# Fitting a nanobody to the helices and loops of an ankyrin repeat protein

The site on this bacterial ankyrin repeat domain-containing protein posed a problem of mixed chemistry. Aromatic rings, prolines and aliphatic side chains lay among histidines, charged residues and exposed backbone, so a nanobody had to cover greasy surface without stranding polar groups away from water.

Target sequence: MNRTLVEDFVIYAHSDLDMTKKLLEREPMLINAMMDWGGGDWETALGGASHMGRKDIVGFLLEKGARIDIFCATMMGQLEAVRSFLTLQPKLIDSRGPHGFNLHFHAQLAGNEADRMVEYLQSIKRIELRPNPFAKPPSS

Starting nanobody: EVQLVESGGGLVQPGRSLTLSCAASGFNIAIAATGWYRQAPGKQRELVAAIYARLTHYADSVKGRFTISRDNAKNSIYLQMNSLRPEDTALYYCAAEPVVTKRTYWGQGTQVTVSS

In silico complex, binder last:
Amino acid sequence: MNRTLVEDFVIYAHSDLDMTKKLLEREPMLINAMMDWGGGDWETALGGASHMGRKDIVGFLLEKGARIDIFCATMMGQLEAVRSFLTLQPKLIDSRGPHGFNLHFHAQLAGNEADRMVEYLQSIKRIELRPNPFAKPPSS
Amino acid sequence: EVQLVESGGGLVQPGRSLTLSCAASGFNIAIAATGWYRQAPGKQRELVAAIYARLTHYADSVKGRFTISRDNAKNSIYLQMNSLRPEDTALYYCAAEPVVTKRTYWGQGTQVTVSS
Repeated sequence: MNRTLVEDFVIYAHSDLDMTKKLLEREPMLINAMMDWGGGDWETALGGASHMGRKDIVGFLLEKGARIDIFCATMMGQLEAVRSFLTLQPKLIDSRGPHGFNLHFHAQLAGNEADRMVEYLQSIKRIELRPNPFAKPPSS
Repeated sequence: EVQLVESGGGLVQPGRSLTLSCAASGFNIAIAATGWYRQAPGKQRELVAAIYARLTHYADSVKGRFTISRDNAKNSIYLQMNSLRPEDTALYYCAAEPVVTKRTYWGQGTQVTVSS
């Protein structure tokens, strides 16, 4: 599979439902393709849509056969699914998704379910929820 | 090729409002952390407000008075500044960090002066 095509698909899945649909229609094998950003940062289209809080794009990708993970389930507000994941694999509470975004970050994006999801995750592992989205403060 | 262009600064009286705008080009603002920093004379540059996806963050000194927003169609971010105070006087910078590159890009700044 062409790396440039995978890169484009994963990027579009962050924010552009129409282009996501068009690319997937032309190449259905993109659905679970994974982009290697380097440094151990791997991302699927579903992963991108998930940490962007795009429930519309996530819904489309799941319907087309994207493999759900705990980060997606968390952003979608699926509390019982997240509970089942953590029962099966408790160490997932410490896991990092694409670009290093954790479960609590995904929970904050869950819309109407965000408060309940954040409360649940905080009951398992309490962390500071004051996200500064910039990775590093400016040096001057 | 990445550019951030601020506008909307000026001289205003205390208690008044201003809206700052930042137009981005060369990247998709929808997949970037974006926000506003400010630097007062003799002080360090500080984060004022940031937005990523639907999440926002504000400095304590501006909470309840300032609102950051984003318009993906215009590839732009905005800062609504209400109830301005003299201590808000600063050079305001638009900043962006695309999630993939993790490099921060800066605008040239727009001056906000709050004075009687």

All structures and binding outcomes here were computed, not measured. Residues were numbered sequentially along each chain, without an antibody numbering scheme.

In the starting model, the nanobody's CDR2 lay against target Met52, Phe105 and Leu109, while CDR1 reached target His14 and CDR3 met target Trp37 and His99. Framework and CDR residues together received the target loop containing Pro133 and Phe134. Each mutant was compared with the parent sequence, meaning the best design up to that point.

## 1. Asn28 to Ser and Leu55 to Glu

Changing Asn28 to Ser in CDR1 and Leu55 to Glu in CDR2 reduced predicted binding. Asn28 had only grazed target Ser15, whereas Leu55 had rested on target Phe105 and Leu109. The mutant could not be placed reliably. A carboxylate probably suited that hydrophobic patch poorly, though the mutations were not separated.

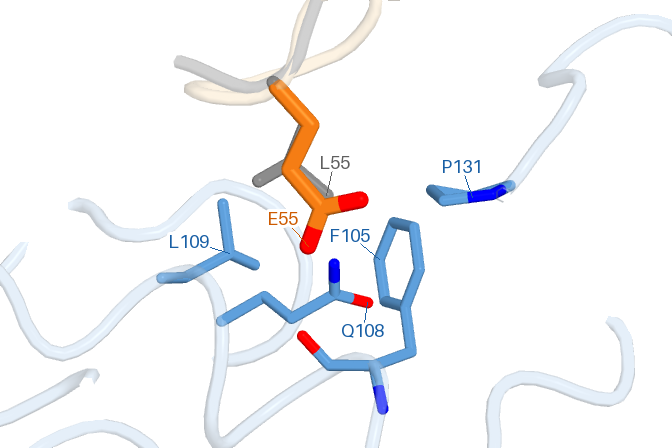
Leu55 to Glu laid onto the parent pose, with the old side chain gray, the new one orange, and target Phe105, Gln108, Leu109 and Pro131 blue. Only one of the repeated predictions is pictured each time, with dashes for its possible hydrogen bonds; some don't hold up in repeat predictions, and the text doesn't count them.

## 2. Arg54 to Leu and Leu55 to Thr

The CDR2 mutant combining Arg54 to Leu with Leu55 to Thr scored below the parent sequence. Arg54 had brushed target Gly53 and Leu109. No dependable complex emerged, but leucine at 54 offered no side-chain hydrogen bonds, and threonine may have been too short to cover target Phe105 and Leu109.

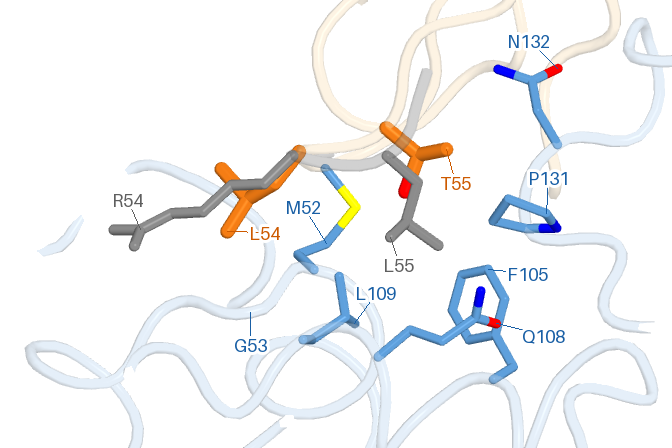
Arg54 to Leu and Leu55 to Thr, with target Gly53, Phe105 and Leu109.

## 3. Gly35 to Leu

Gly35 to Leu, at the end of CDR1, was computed to be unfavorable. The glycine had just reached target Phe134, and the mutant's binding mode was uncertain. Leucine plausibly intruded on space that the ring needed.

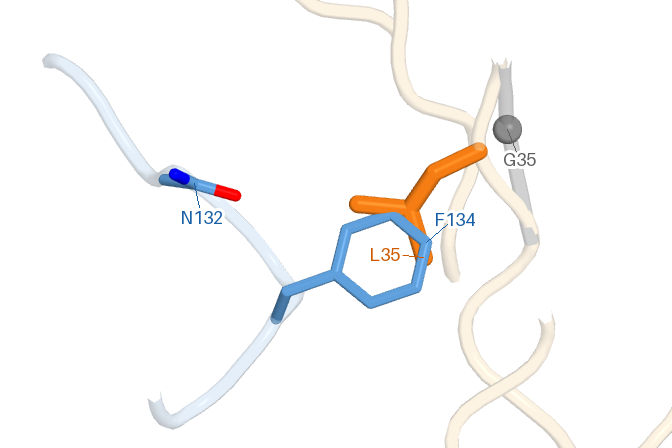
Gly35 to Leu on the parent pose, beside target Asn132 and Phe134.

## 4. Gly35 to Ser and Leu55 to Arg

With Gly35 to Ser and Leu55 to Arg, the nanobody ranked lower and had no well-defined placement. Serine would have brought a hydroxyl near target Phe134, and arginine a charge to the patch formed by target Phe105 and Leu109. Either could have been costly.

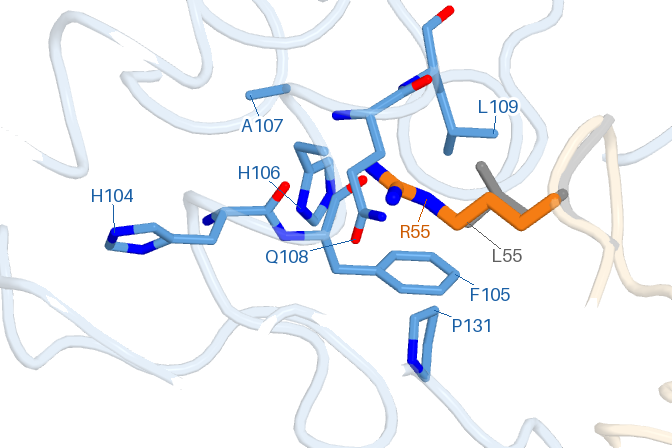
Leu55 to Arg on the parent pose, near target Phe105, Gln108 and Leu109.

## 5. Tyr52 to Glu and Ala95 to Asp

Tyr52 to Glu in CDR2 and Ala95 to Asp in CDR3 made a poorer predicted binder. Tyr52 had hydrogen-bonded to target His51 and nestled among target Met52, Phe101, Phe105 and Pro133, while Ala95 had touched target Phe134. The new geometry was unresolved, but stripping water from acids in such nonpolar surroundings was a likely penalty.

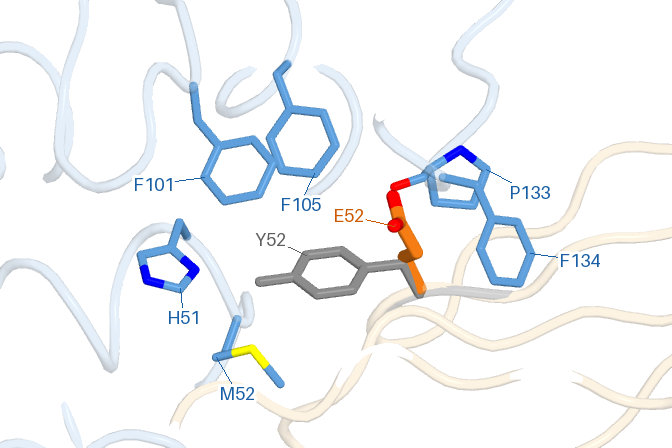
Tyr52 to Glu on the parent pose, among target His51, Met52, Phe101, Phe105 and Pro133.

## 6. Ile31 to Trp and Leu55 to Met

Predicted binding fell with Ile31 to Trp in CDR1 and Leu55 to Met. Ile31 had leaned on target His14, and Leu55 on target Phe105 and Leu109. Both replacements were hydrophobic, which suggested a problem of shape, although there was no trustworthy model in which to check.

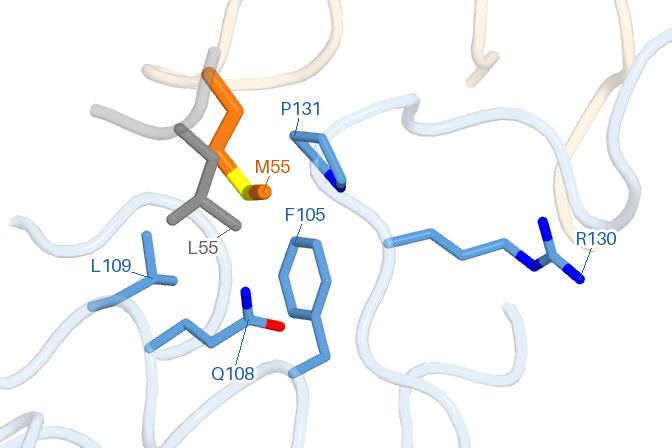
Leu55 to Met, with target Phe105, Gln108 and Leu109.

## 7. Ala53 to Met and Val99 to Ser

Ala53 to Met in CDR2 and Val99 to Ser in CDR3 left predicted binding essentially unchanged, and neither was kept. Ala53 had contacted target Met52, but the methionine met target Ile11, His14 and His99 in a different pose. Ser99, like the valine, touched target His99. The tie therefore did not show that methionine fitted the original arrangement.

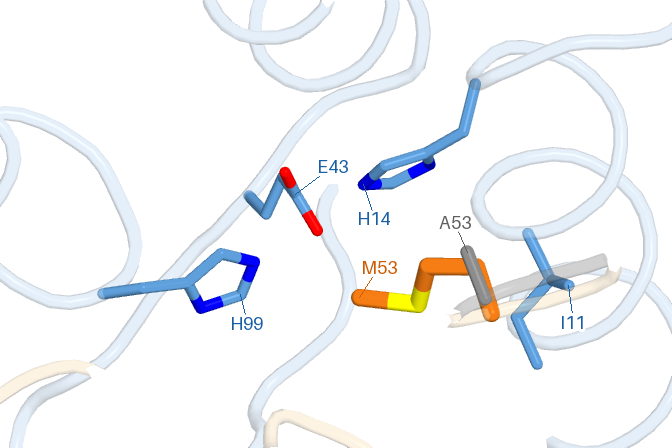
Ala53 to Met with the parent laid onto the new pose, near target Ile11, His14 and His99.

## 8. Thr34 to Phe and Lys102 to Tyr

The pairing of Thr34 to Phe in CDR1 with Lys102 to Tyr in CDR3 scored below the parent sequence. The original residues had made only glancing contact with target Phe134 and His99, respectively. With no reliable structure for the mutant, those contacts did not explain the loss.

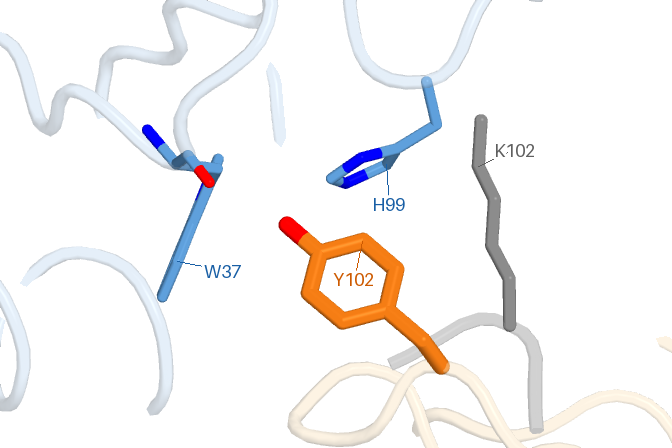
Lys102 to Tyr on the parent pose, beside target Trp37 and His99.

## 9. Ala53 to Phe

Mutating Ala53 to Phe gave a poorer predicted binder. The alanine methyl had sat against target Met52, and the mutant found no convincing orientation. A phenyl ring was probably too bulky for that close approach.

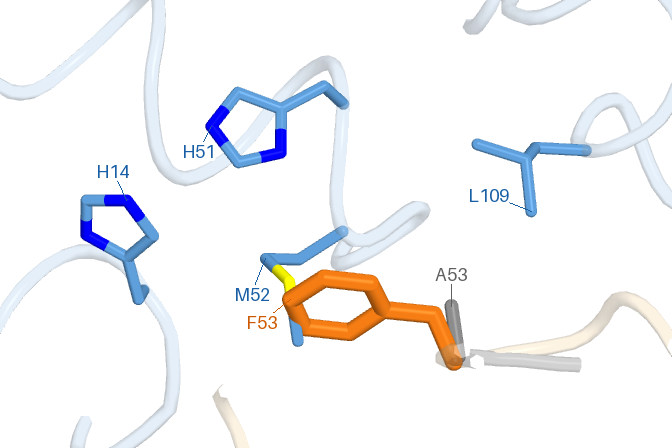
Ala53 to Phe on the parent pose, with target His14, His51, Met52 and Leu109.

## 10. Leu55 to His

On its own, Leu55 to His reduced predicted binding. The complex was poorly defined, but a polar imidazole presumably matched target Phe105 and Leu109 less well than leucine had. This mutant isolated position 55 and, in keeping with the paired mutations there, suggested a preference for leucine's shape and hydrophobicity.

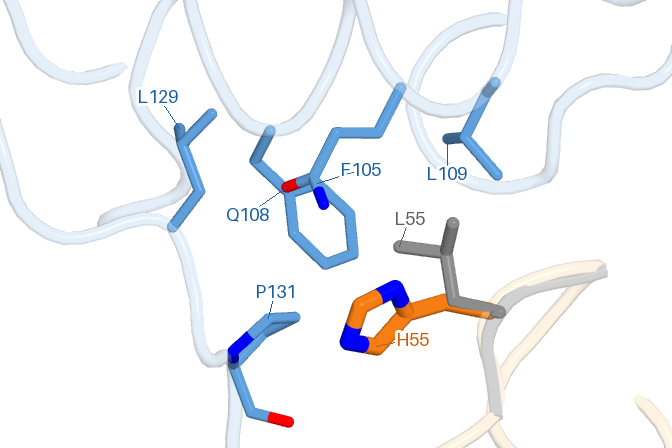
Leu55 to His on the parent pose, near target Phe105, Gln108 and Leu109.

## 11. Ala53 to Trp and Ala95 to Val

Ala53 to Trp together with Ala95 to Val was computed to be unfavorable. The alanines had lain against target Met52 and Phe134, respectively. Enlarging either could have caused crowding, but the prediction was too uncertain to locate a clash.

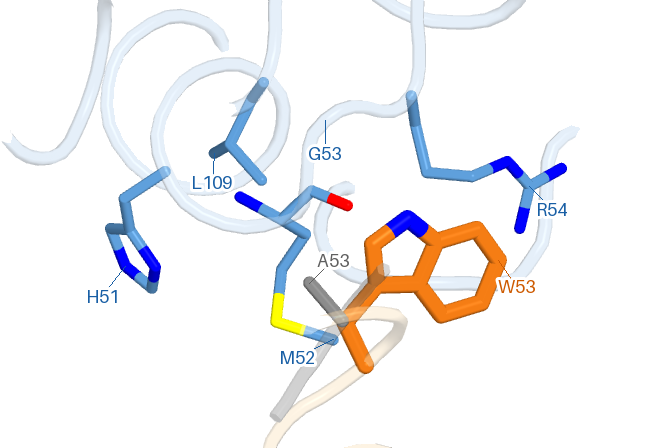
Ala53 to Trp, with target His51, Met52, Gly53 and Leu109.

## 12. Ala33 to Val

The CDR1 mutation Ala33 to Val ranked about level with the parent sequence and was not carried forward. Valine kept the contact with target Pro133 and added target Phe134, while binder Glu97 lost its packing against target Ala135. The gain and loss may have cancelled.

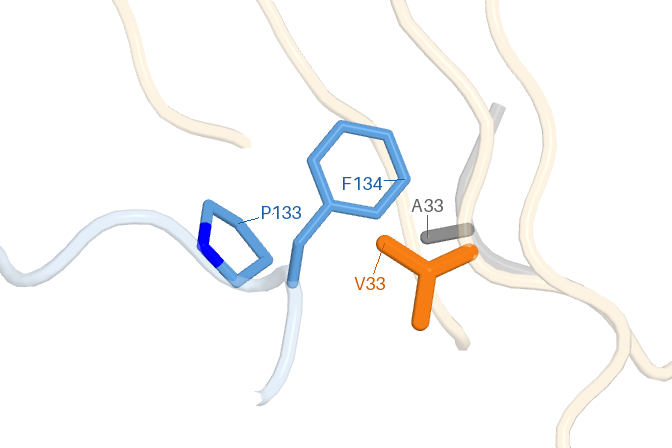
Ala33 to Val, beside target Pro133 and Phe134.

## 13. Thr34 to Ile

Predicted binding was about the same after Thr34 to Ile, so threonine stayed. It had scarcely reached target Phe134, and isoleucine made no persistent target contact, consistent with a side chain that contributed little directly.

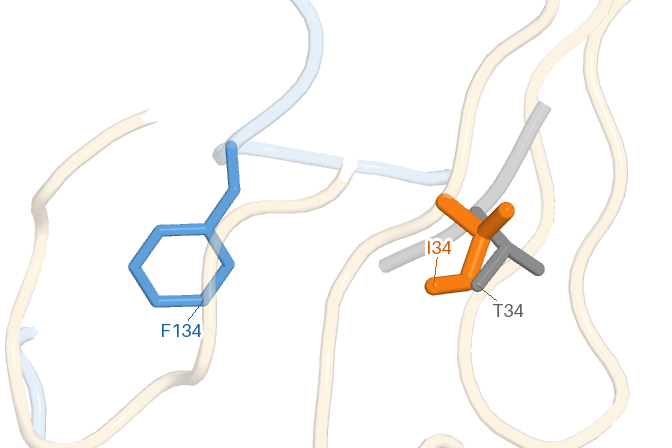
Thr34 to Ile, shown with target Phe134.

## 14. Ala33 to Lys and Ala95 to Gly

A mutant carrying Ala33 to Lys and Ala95 to Gly ranked lower, and its position on the target was unsettled. Lysine would have put a long, charged chain where alanine met target Pro133, while glycine removed the methyl that had supported target Phe134. Either might have unseated that loop.

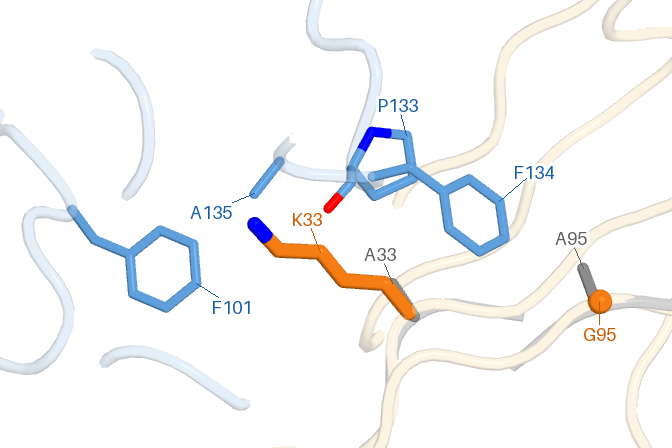
Ala33 to Lys and Ala95 to Gly on the parent pose, with target Phe101, Pro133, Phe134 and Ala135.

## 15. Val100 to Ile

Val100 to Ile in CDR3 improved predicted binding and entered the parent sequence. Valine had contacted target Trp37, and isoleucine held that contact while extending to target Ile11. Binder Tyr52 also gained a hydrogen bond to the backbone of target His51. The extra carbon apparently bridged neighboring hydrophobic residues while preserving the branched shape.

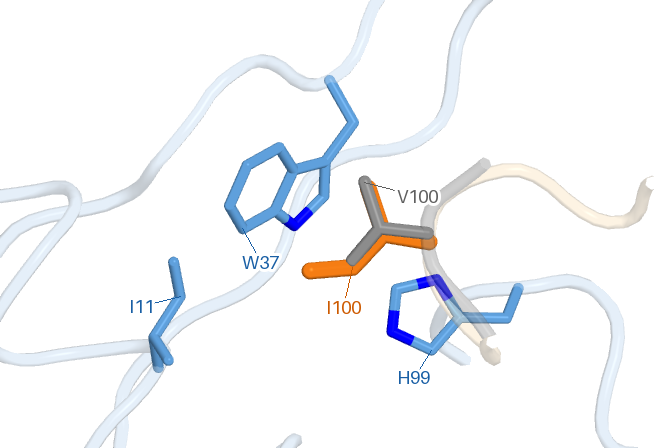
Val100 to Ile, among target Ile11, Trp37 and His99.

## 16. Arg54 to Gln

Arg54 to Gln scored above the Ile100 parent sequence and was retained. In that parent, arginine had hydrogen-bonded to the backbone of target Gly53 and Leu109. Glutamine kept the bond to Leu109 and also packed against that residue, although binder Val99 lost its backbone hydrogen bond to target His99. A shorter, neutral amide may have been cheaper to bury while still satisfying the target backbone.

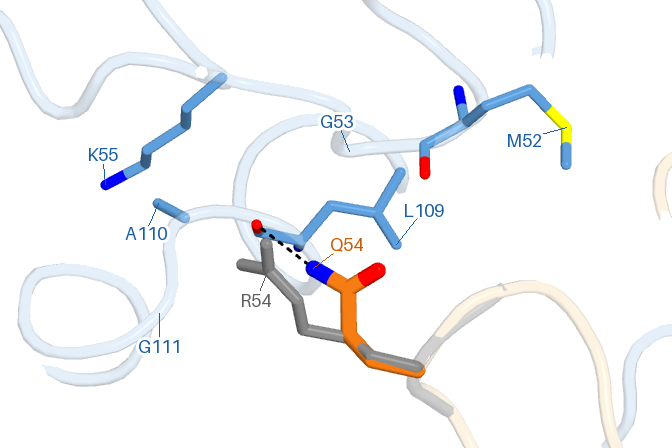
Arg54 to Gln, near target Met52, Gly53 and Leu109.

## 17. Tyr52 to Leu and Glu97 to Arg

Introducing Tyr52 to Leu and, in CDR3, Glu97 to Arg produced a better predicted binder, and both were kept. Leucine stayed against target Phe101, Phe105 and Pro133, but gave up target Met52 and the hydrogen bonds to target His51. Arginine remained on target Phe134 without glutamate's contacts to target Ala135.

Elsewhere, binder Thr56 and His57 gained hydrogen bonds with target Arg130, and the Val99 backbone regained its bond to target His99. Packing was lost between binder Tyr37 and target Pro138, and between binder His57 and target Pro131 and Asn132. The target loop may have settled more favorably along CDR2, but neither mutation could be credited alone.

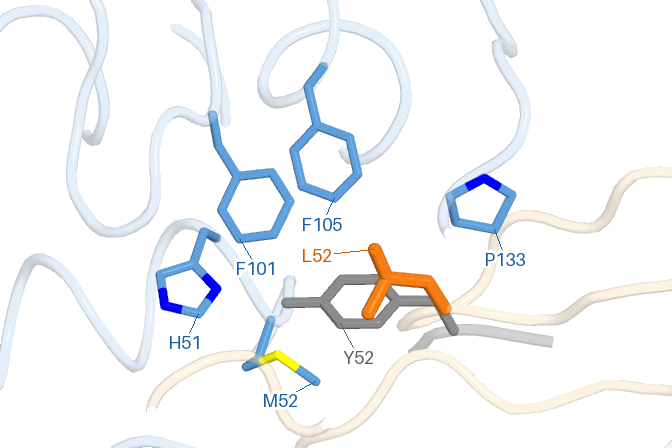
Tyr52 to Leu, among target His51, Met52, Phe101, Phe105 and Pro133.

## The highest-ranked design and what the predictions favored

The best design combined Tyr52 to Leu, Arg54 to Gln, Glu97 to Arg and Val100 to Ile. It ranked far above the start, and its interface was predicted with confidence.

Final nanobody: EVQLVESGGGLVQPGRSLTLSCAASGFNIAIAATGWYRQAPGKQRELVAAILAQLTHYADSVKGRFTISRDNAKNSIYLQMNSLRPEDTALYYCAARPVITKRTYWGQGTQVTVSS

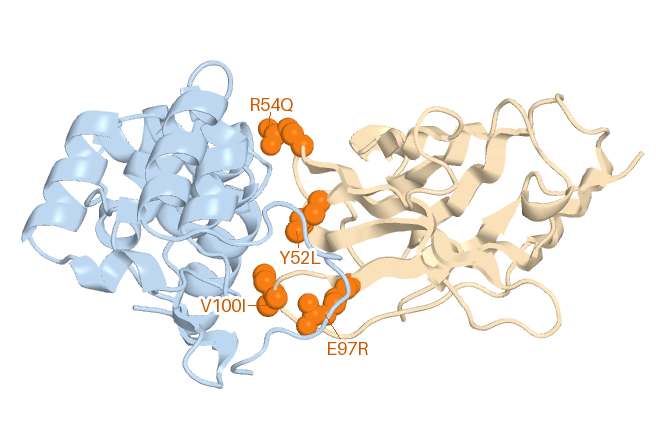
The final complex, with the target pale blue, the binder pale orange and side chains that differ from the start as orange spheres.

The predictions favored medium-sized aliphatic side chains on the target's hydrophobic patches: binder Leu55 on target Phe105 and Leu109, and binder Ile100 across target Ile11 and Trp37. Binder Leu52 suited target Phe101, Phe105 and Pro133, at least in the company of Arg97. Around target Pro133 and Phe134, the preferred binder surface was built from small residues, Ala33, Gly35, Ala50 and Ala95, bordered by Tyr37, Leu47 and Arg97.

Polar contacts completed the final model. Binder Gln54 bonded to the target backbone, now at Gly53, and binder Thr56 and His57 held target Arg130. Binder Asn28 hydrogen-bonded to target Ser15, and binder Lys102 formed a salt bridge with target Asp41.

The clearest things to avoid in the binder were replacing Leu55, putting bulk at position 35 and placing an aromatic ring at 53. Charges at 33, 52 or 95 also appeared unfavorable for predicted binding, although that evidence came only from paired mutations.